The starting design was a nanobody of 122 residues, modelled against a helical face of a head-tail connector protein from Alphaproteobacteria. Every structure and binding outcome described here came from prediction, and none was measured. Residues are numbered sequentially along each chain, without an antibody numbering scheme.

Target sequence: MTDLSALKLHLRLDADDTSEDTLLEAKLAAATAMARAYTGTSRTGPVRDEAILKIAAELYENREADAAPVEALRLLDPFRNWTFG

Starting nanobody: QVQLQESGGGSVQAGGSLKLSCAASGRTSSIALMGWFRQAPGQDREFVATIVDGGFTLYADSVKGRFTISRDNAKNTGYLQMNSLKPEDTAVYYCAADVPRPGSPTDLDTYWGQGTQVTVSS

Backbone model:
Amino acid sequence: MTDLSALKLHLRLDADDTSEDTLLEAKLAAATAMARAYTGTSRTGPVRDEAILKIAAELYENREADAAPVEALRLLDPFRNWTFG
Amino acid sequence: QVQLQESGGGSVQAGGSLKLSCAASGRTSSIALMGWFRQAPGQDREFVATIVDGGFTLYADSVKGRFTISRDNAKNTGYLQMNSLKPEDTAVYYCAADVPRPGSPTDLDTYWGQGTQVTVSS
């Protein structure tokens, strides 16, 4: 499950603190888009969910812009699909 | 909604370079990811490169080191610099943009351009 509450829990943020919701939603959207581009699919599942949360957390922590979240993306390697459709 | 228009395609000889552009219009502030995909005759559309808001990039192994994706947020335009082109890079190149639905950041709508032909000859 990849939603705002799950990301807050992953980052150990207070679920009732909504002060960064717009930023966190943007990071979830970017992470979801990266997972879709990397795998070629939008299918859900627990490994994909964990990869998305890890990617979003990396984006939120404002690491180097050129540092791709390689470890999180490698969780998706078994699901890579070269076709769109 | 978002509309995408590719430009910059054409014919070059192997070893040459081209730069593709993807101009976005409409609700462009919501674009979470811009990317390039390609489709050769008789093959499925394949991922080439993506860039997310925040600047992270991802490349297909077949183009890494030769292609560079970039984005100019002020112009709402993405670019794909293609160097050291090979005949196997010949394809129609499509620009794509992922836009999250409001309040549902993992529900993405994907918008596509109409494509631009890239032909690389020996």
């Amino acid at each position: 499950m990849t939603d705002l509450s799950a990301l807050k829990l992953h980052l150990r943020l207070d679920a009732d603190d909504t002060s960064e919701d717009t930023l966190l939603e943007a990071k979830l959207a970017a992470a979801t888009a990266m997972a879709r581009a990397y795998t070629g699919t939008s299918r859900t599942g627990p490994v994909r969910d964990e990869a998305i949360l890890k990617i979003a957390a990396e984006l939120y922590e404002n690491r180097e812009a050129d540092a791709a979240p390689v470890e999180a993306l490698r969780l998706l390697d078994p699901f890579r699909n070269w076709t769109f459709g | 909604q978002v509309q995408l228009q590719e430009s910059g395609g054409g014919s070059v000889q192997a070893g040459g370079s081209l730069k593709l552009s993807c101009a976005a219009s409409g609700r462009t502030s919501s674009i979470a990811l811009m990317g390039w995909f390609r489709q050769a005759p008789g093959q499925d559309r394949e991922f080439v490169a993506t860039i997310v808001d925040g600047g992270f990039t991802l490349y297909a192994d077949s183009v890494k080191g030769r292609f560079t994706i970039s984005r100019d947020n002020a112009k709402n335009t993405g670019y794909l610099q293609m160097n050291s082109l090979k005949p196997e890079d010949t394809a129609v190149y499509y620009c794509a943009a992922d836009v999250p639905r409001p309040g549902s950041p993992t529900d993405l709508d994907t918008y596509w351009g109409q494509g631009t032909q890239v032909t690389v000859s020996s």

The binder gathered around an alanine-rich target helix. Its CDR1 residues Ala32 and Leu33 covered target Ala29, Ala33 and Met34, and framework Phe47 rested on target Ala37. In CDR2, Val52 met target Ala30 and Met34, while Phe56 reached target Leu59 and the loop bearing Ala65 and Ala67. CDR3 laid Pro105, Thr106 and Leu108 along the target from Glu25 to Ala33, and its Asp98 formed a salt bridge with target Arg36. Each round was compared with the reference, the best design up to that point.

In the first round, the L108F variant showed essentially unchanged predicted binding. Binder Leu108 had lain against target Thr32 and Ala33, and the phenyl ring extended this to Ala29 and Arg36. The site apparently accepted a larger hydrophobic group without rewarding it, and leucine stayed.

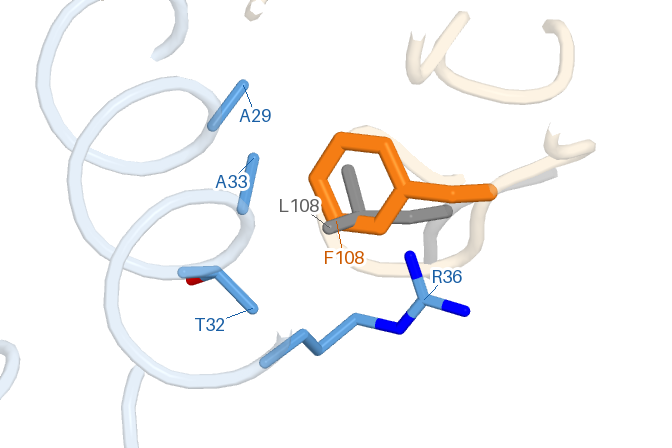
L108F beside target Ala29, Thr32, Ala33 and Arg36, with the old side chain gray, the new one orange and target residues blue. The close-ups each come from a single predicted structure, whose polar contacts are dashed; the text counts only contacts that most of the models share.

D98R probably left the binder holding the target less tightly, and the model could not place it with confidence. The substitution replaced the acidic partner of target Arg36 with another positive charge, so repulsion was a plausible cause. It was discarded.

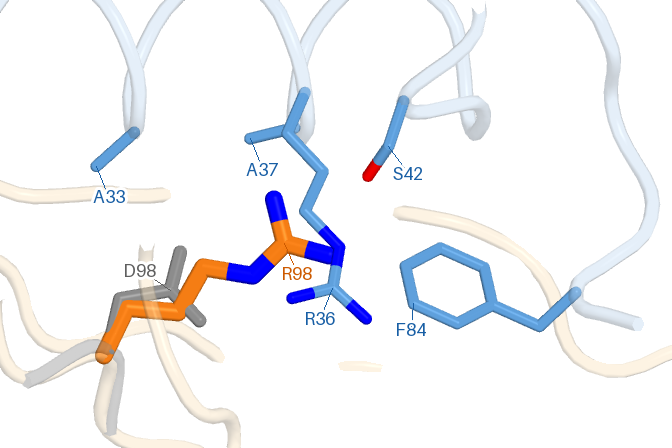
D98R laid onto the earlier pose, near target Ala33, Arg36 and Ala37.

The D98Y variant was predicted to engage the target more strongly than the reference did. Tyrosine gave up the salt bridge, kept the contact with target Ala33 and added Ala37. Alanines leave a helix surface low and nonpolar, and covering it with a ring may have been worth more than an exposed ion pair. This variant became the reference.

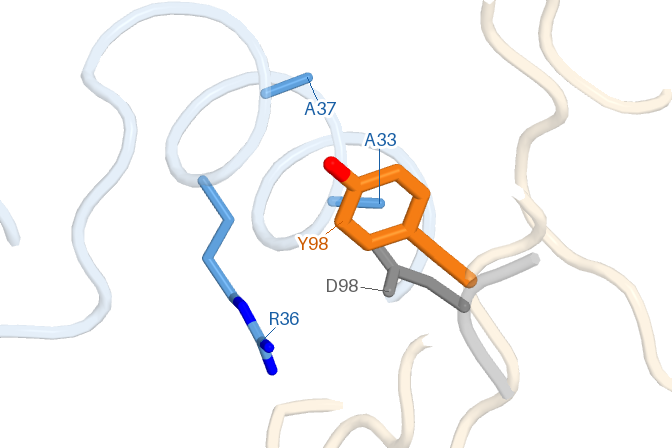
D98Y with target Ala33, Arg36 and Ala37.

The Y98V variant showed reduced binding in the model. Valine still touched target Ala33 but fell short of Ala37, suggesting that the position needed reach as well as nonpolar character. Tyrosine was retained.

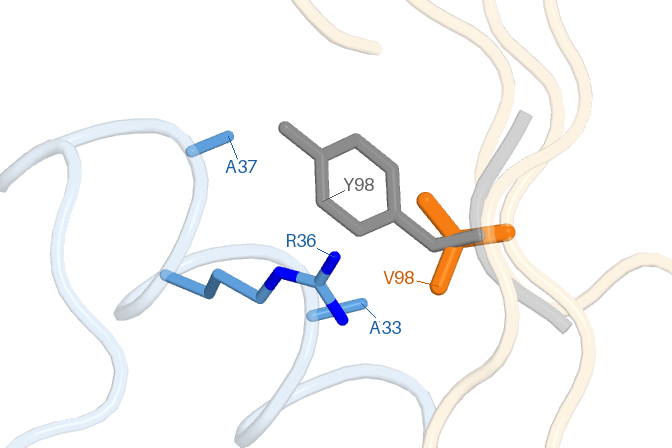
Y98V with target Ala33, Arg36 and Ala37.

With T57S, the binder was expected to hold the target more tightly. Binder residue 57, in CDR2, only grazed the target loop, at Ala65 and Ala68 before and at Asp66 to Ala68 afterwards. Nearby, binder Val52 gained target Leu59 and Phe56 gained Ile55. Removing a methyl group may have let CDR2 settle differently, although serine's own contacts explained little. The substitution was carried forward.

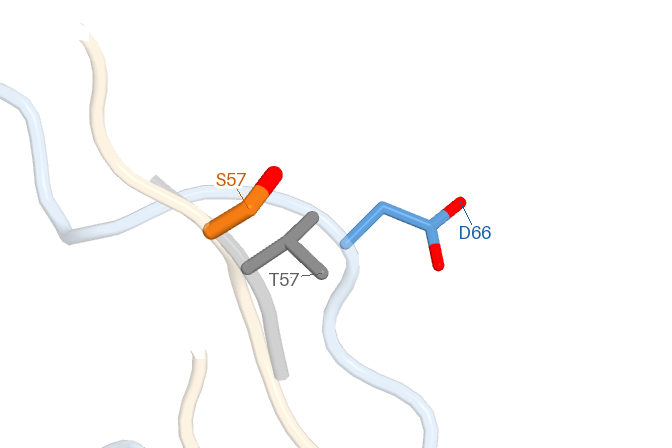
T57S beside target Asp66.

The T50I variant engaged the modelled target far less strongly than the reference did. At the base of CDR2, threonine had scarcely reached target Met34 and Ala37, whereas isoleucine pressed on both. However, the newly gained contacts with target Leu59 and Ile55 disappeared, as did that between binder Ala32 and target Ala29. The extra bulk may have levered neighbouring residues away, and Thr50 stayed.

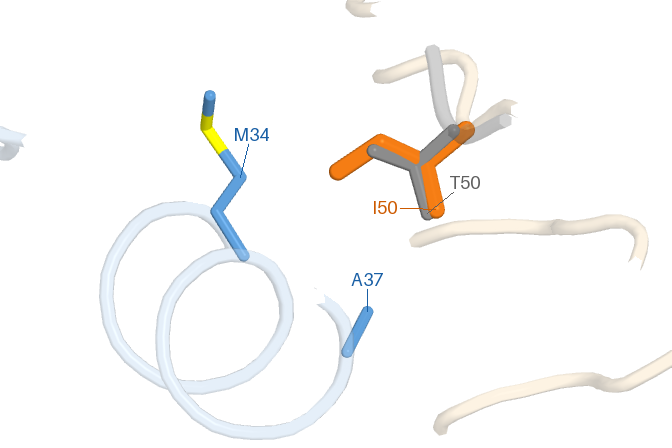
T50I against target Met34 and Ala37.

The V52T/G54F/F56V/S57M variant showed greatly improved predicted binding and became the reference. Where binder Gly54 had offered almost nothing, phenylalanine lay on target Lys27, Ala30 and Leu59. Thr52 kept target Ala30, and Val56 retained only Leu59 and Ala68 from the broad footprint of Phe56. Met57 formed backbone-to-backbone hydrogen bonds with target Asp66 and Ala68. A smaller residue at 56 may have let the backbones approach while the new ring anchored CDR2, but this round could not apportion credit among the four substitutions.

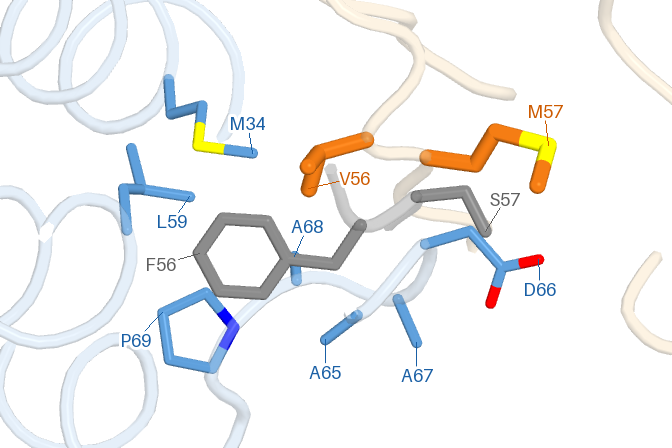
F56V and S57M with target Met34, Leu59 and the stretch from Ala65 to Pro69.

T52V/P105F/L108E/T110D probably left the binder holding the target far less tightly, with no dependable pose. In the reference, binder Pro105 sat on target Glu25, Leu28 and Ala29, while Leu108 covered Thr32, Ala33 and Arg36 and made a backbone hydrogen bond to that arginine. Losing proline's rigidity or putting a charge on this patch could each have hurt, and the new acids near target Arg36 evidently did not compensate. None of the four was kept.

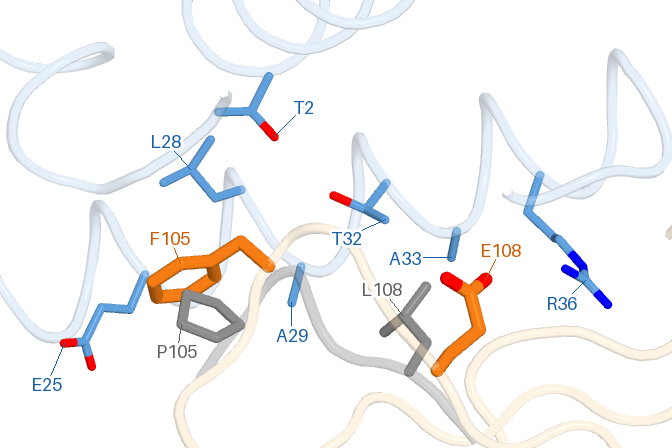
P105F and L108E near target Glu25, Leu28, Ala29, Thr32, Ala33 and Arg36.

The M57T variant was computed to engage the target about as strongly as the reference did. Both backbone hydrogen bonds survived, and threonine exchanged methionine's packing on target Asp66 for a hydrogen bond to its backbone. The starting design had also carried Thr57 without this pairing, so the bonds seemed to depend on the surrounding CDR2 more than on this side chain. Methionine remained.

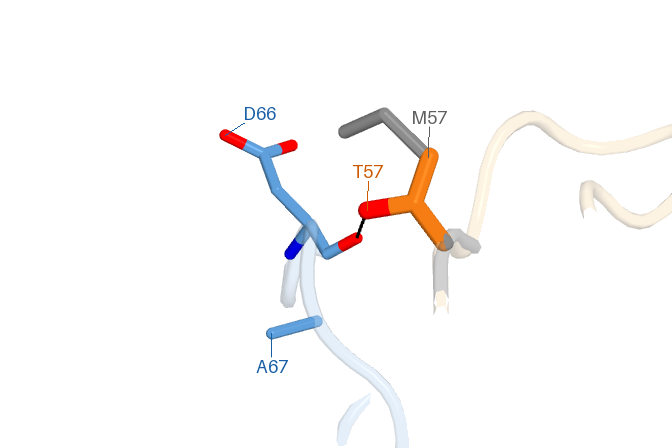
M57T beside target Asp66 and Ala67.

The T52S variant showed much the same predicted binding. Binder Thr52 had rested on target Ala30, whereas serine merely brushed Ala30 and Met34. That contact therefore appeared to contribute little, and the reference was unchanged.

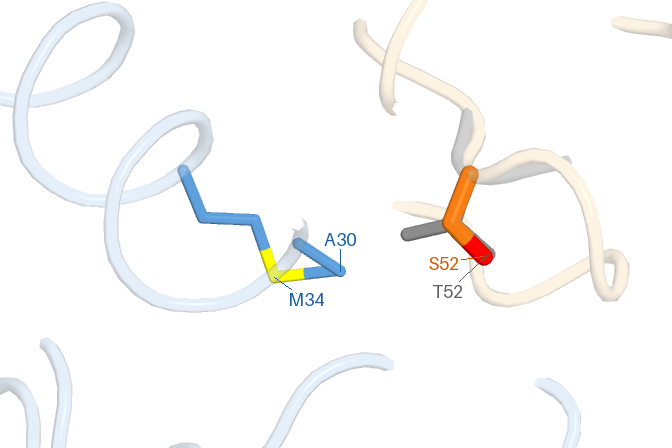
T52S near target Ala30 and Met34.

T110E probably left the binder holding the target just as tightly. In CDR3, glutamate turned a marginal contact with target Arg36 into a salt bridge, and binder Phe37 and Trp112 picked up target Trp82. Meanwhile, binder Leu108 lost both its packing and its hydrogen bond with Arg36. The gains and losses may have cancelled, and the substitution was not adopted.

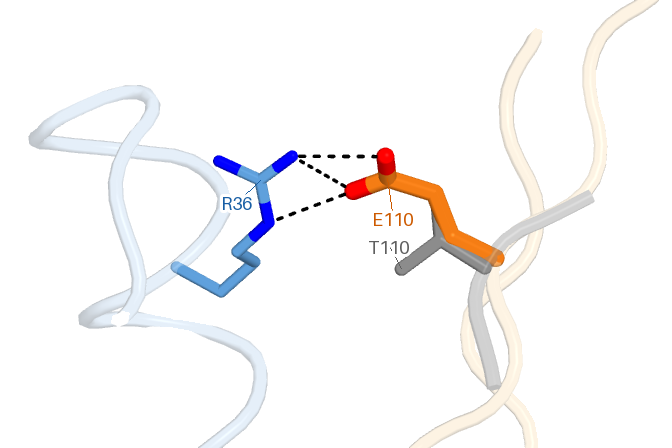
T110E with target Arg36.

The L108K variant was predicted to engage the target far less strongly than the reference did, and it had no reliable pose. Lysine brought a positive charge to where leucine had covered target Thr32, Ala33 and Arg36. Since phenylalanine had been tolerated earlier, charge was a likelier problem than size. Leucine was kept.

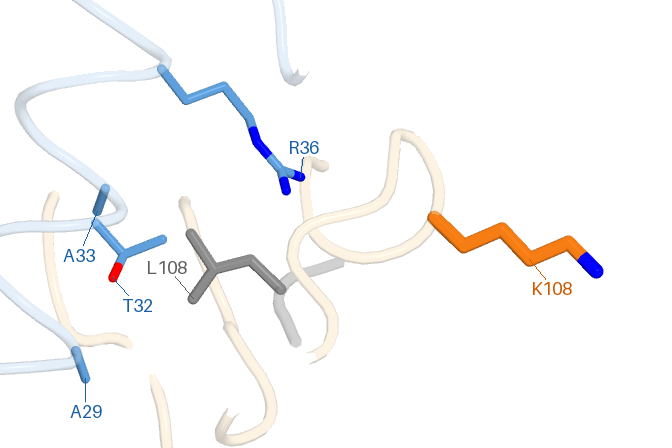
L108K laid onto the earlier pose, near target Ala29, Thr32, Ala33 and Arg36.

The L33V/T52R/F54E/G55L variant showed sharply reduced predicted binding, and its placement was uncertain. It shortened the binder residue covering target Ala33 and Met34, put two charged groups by target Ala30, and replaced a flexible glycine near target Asp66. Any of these could have disturbed a largely nonpolar fit, and the set was dropped.

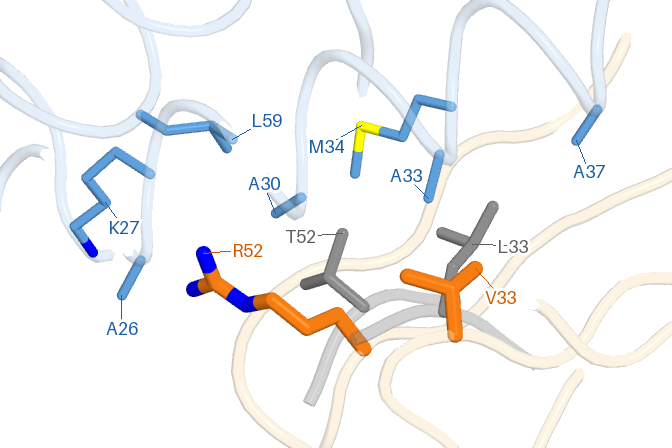
L33V and T52R near target Ala30, Ala33, Met34 and Leu59.

V56L probably loosened the binder's hold on the target. Valine had touched target Leu59 and Ala68, while leucine left Leu59 and spread over Met34 and Asp66 to Ala68. Binder Met57 lost its backbone hydrogen bond to target Asp66, and binder Phe47 and Thr52 slipped off the helix. The longer side chain seemed to wedge the backbones apart, so valine stayed.

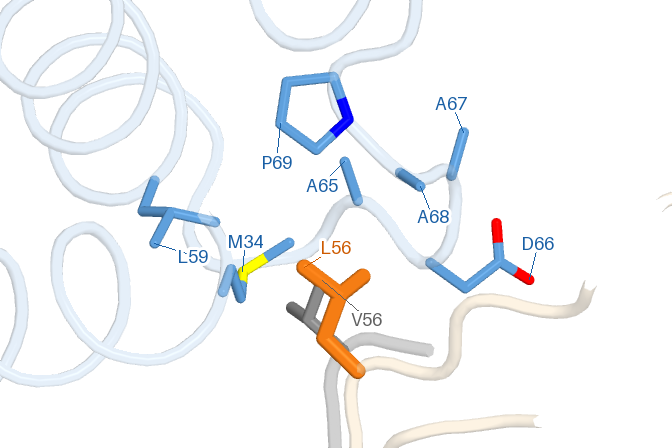
V56L with target Met34, Leu59 and the stretch from Ala65 to Pro69.

The L58F variant engaged the modelled target about as strongly as the reference did. This CDR2 residue kept target Ala68 and Leu73 and added Tyr38 and Val70. There was apparently room for a ring, but the wider contact brought no clear benefit, and leucine was retained.

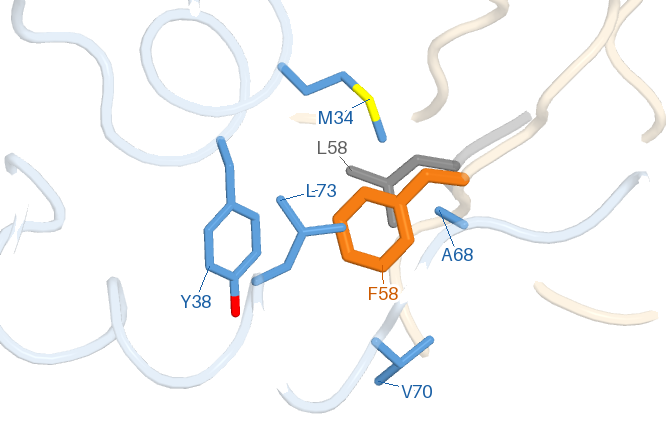
L58F among target Met34, Tyr38, Ala68, Val70 and Leu73.

The G55R/Y98F/P105Y/L108G variant showed much weaker predicted binding and could not be positioned reliably. Glycine removed the side chain covering target Thr32 and Ala33, and tyrosine replaced the compact proline on target Leu28 and Ala29. Either was a plausible cause, but the substitutions at binder positions 55 and 98 could not be judged separately. All four were discarded.

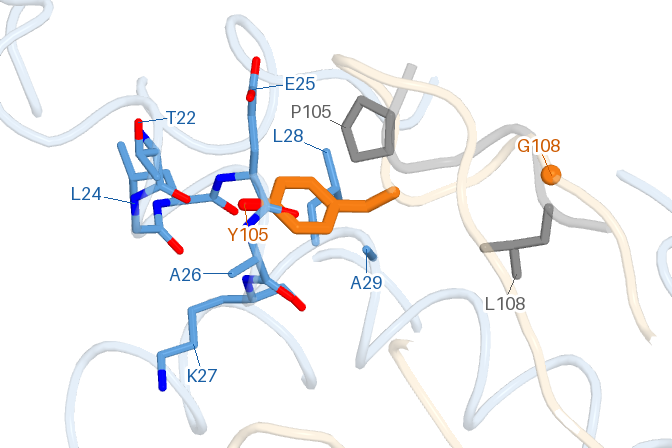
P105Y and L108G laid onto the earlier pose, with target Thr22 to Ala29.

L33F/G55K/V56M/P105I probably left the binder holding the target far less tightly, again without a trustworthy pose. All four residues grew, including those facing target Ala33, Leu59 and Ala29. Crowding would be consistent with the V56L result, although no single culprit could be identified. The reference stood.

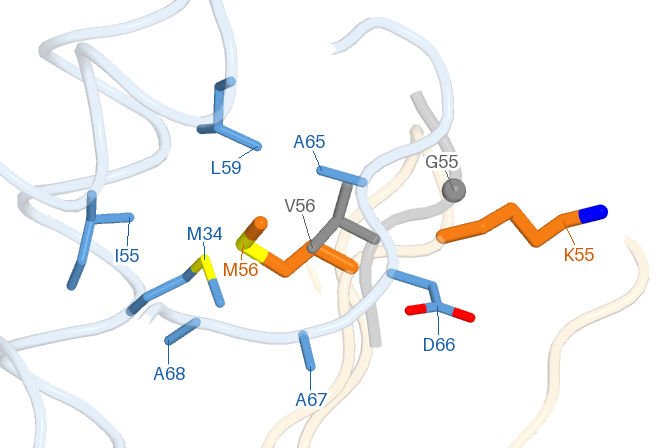
V56M and G55K near target Met34, Ile55, Leu59 and Ala65 to Ala68.

The F54I variant was computed to engage the target less strongly than the reference did. Phenylalanine had spanned target Lys27, Ala30 and Leu59, whereas isoleucine only skimmed Lys27, and binder Thr52 also lost Ala30. This single substitution supported a real role for the ring, presumably through its reach and flat surface. Phe54 was kept.

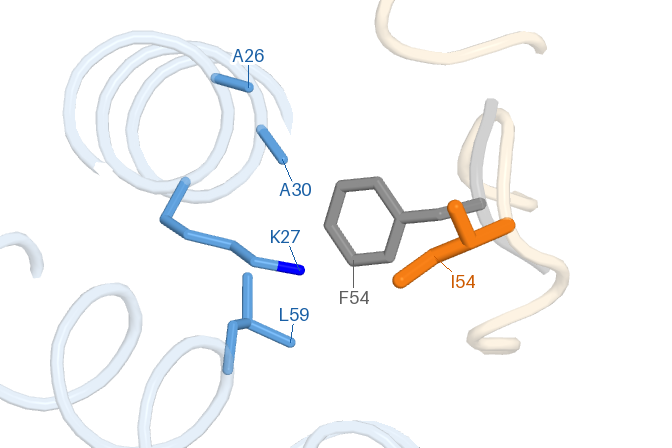
F54I with target Ala26, Lys27, Ala30 and Leu59.

The T52L variant showed reduced predicted binding. Leucine added target Met34 and Leu59 to the existing Ala30 contact, but binder Ala32, Phe47 and Phe54 lost target Ala29, Ala37 and Lys27, respectively. Given that serine had been tolerated, the position seemed to need a residue small enough to leave its neighbours seated. Threonine remained.

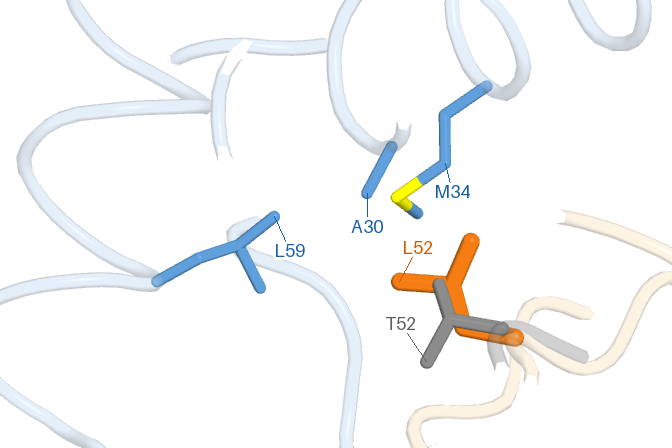
T52L against target Ala30, Met34 and Leu59.

The best design overall was therefore the one from the seventh round, which differed from the start by V52T/G54F/F56V/T57M/D98Y. It had a confidently modelled interface and was predicted to bind far better than the starting nanobody.

Final nanobody: QVQLQESGGGSVQAGGSLKLSCAASGRTSSIALMGWFRQAPGQDREFVATITDFGVMLYADSVKGRFTISRDNAKNTGYLQMNSLKPEDTAVYYCAAYVPRPGSPTDLDTYWGQGTQVTVSS

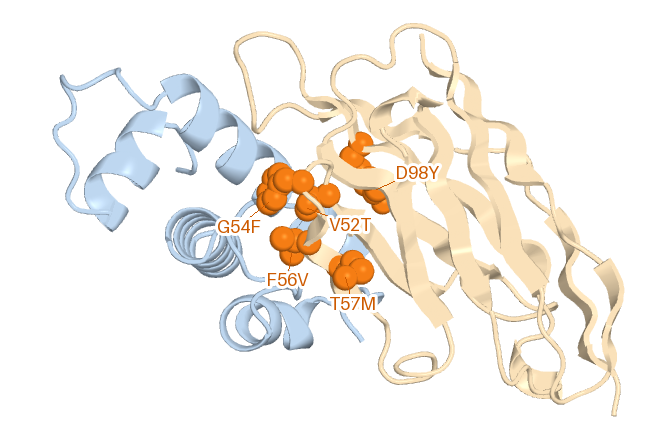
The whole final complex, with the target pale blue, the binder pale orange and side chains differing from the start as orange spheres.

Taken together, the predictions favored nonpolar coverage of the target helix from Ala29 to Ala37, combined with backbone pairing to target Asp66 and Ala68. On the binder, they favored aromatic rings at 54, across target Lys27, Ala30 and Leu59, and at 98, across Ala33, Arg36 and Ala37. Leucine or phenylalanine served at 58 and 108. Compact residues suited the positions between these anchors: threonine at 50, threonine or serine at 52, and valine at 56. Position 57 accepted methionine or threonine with its backbone bonds intact. Binder Leu33 and Pro105 also lay in the interface, but were only replaced in combinations, so their requirements remained uncertain.

The predictions disfavored positive charge at binder positions 98 and 108, beside target Arg36, yet gave no net reward for a salt bridge to that arginine. They also disfavored smaller aliphatic replacements for the rings at 54 and 98, and added bulk at 50, 52 or 56, where enlarging one side chain repeatedly cost its neighbours their contacts.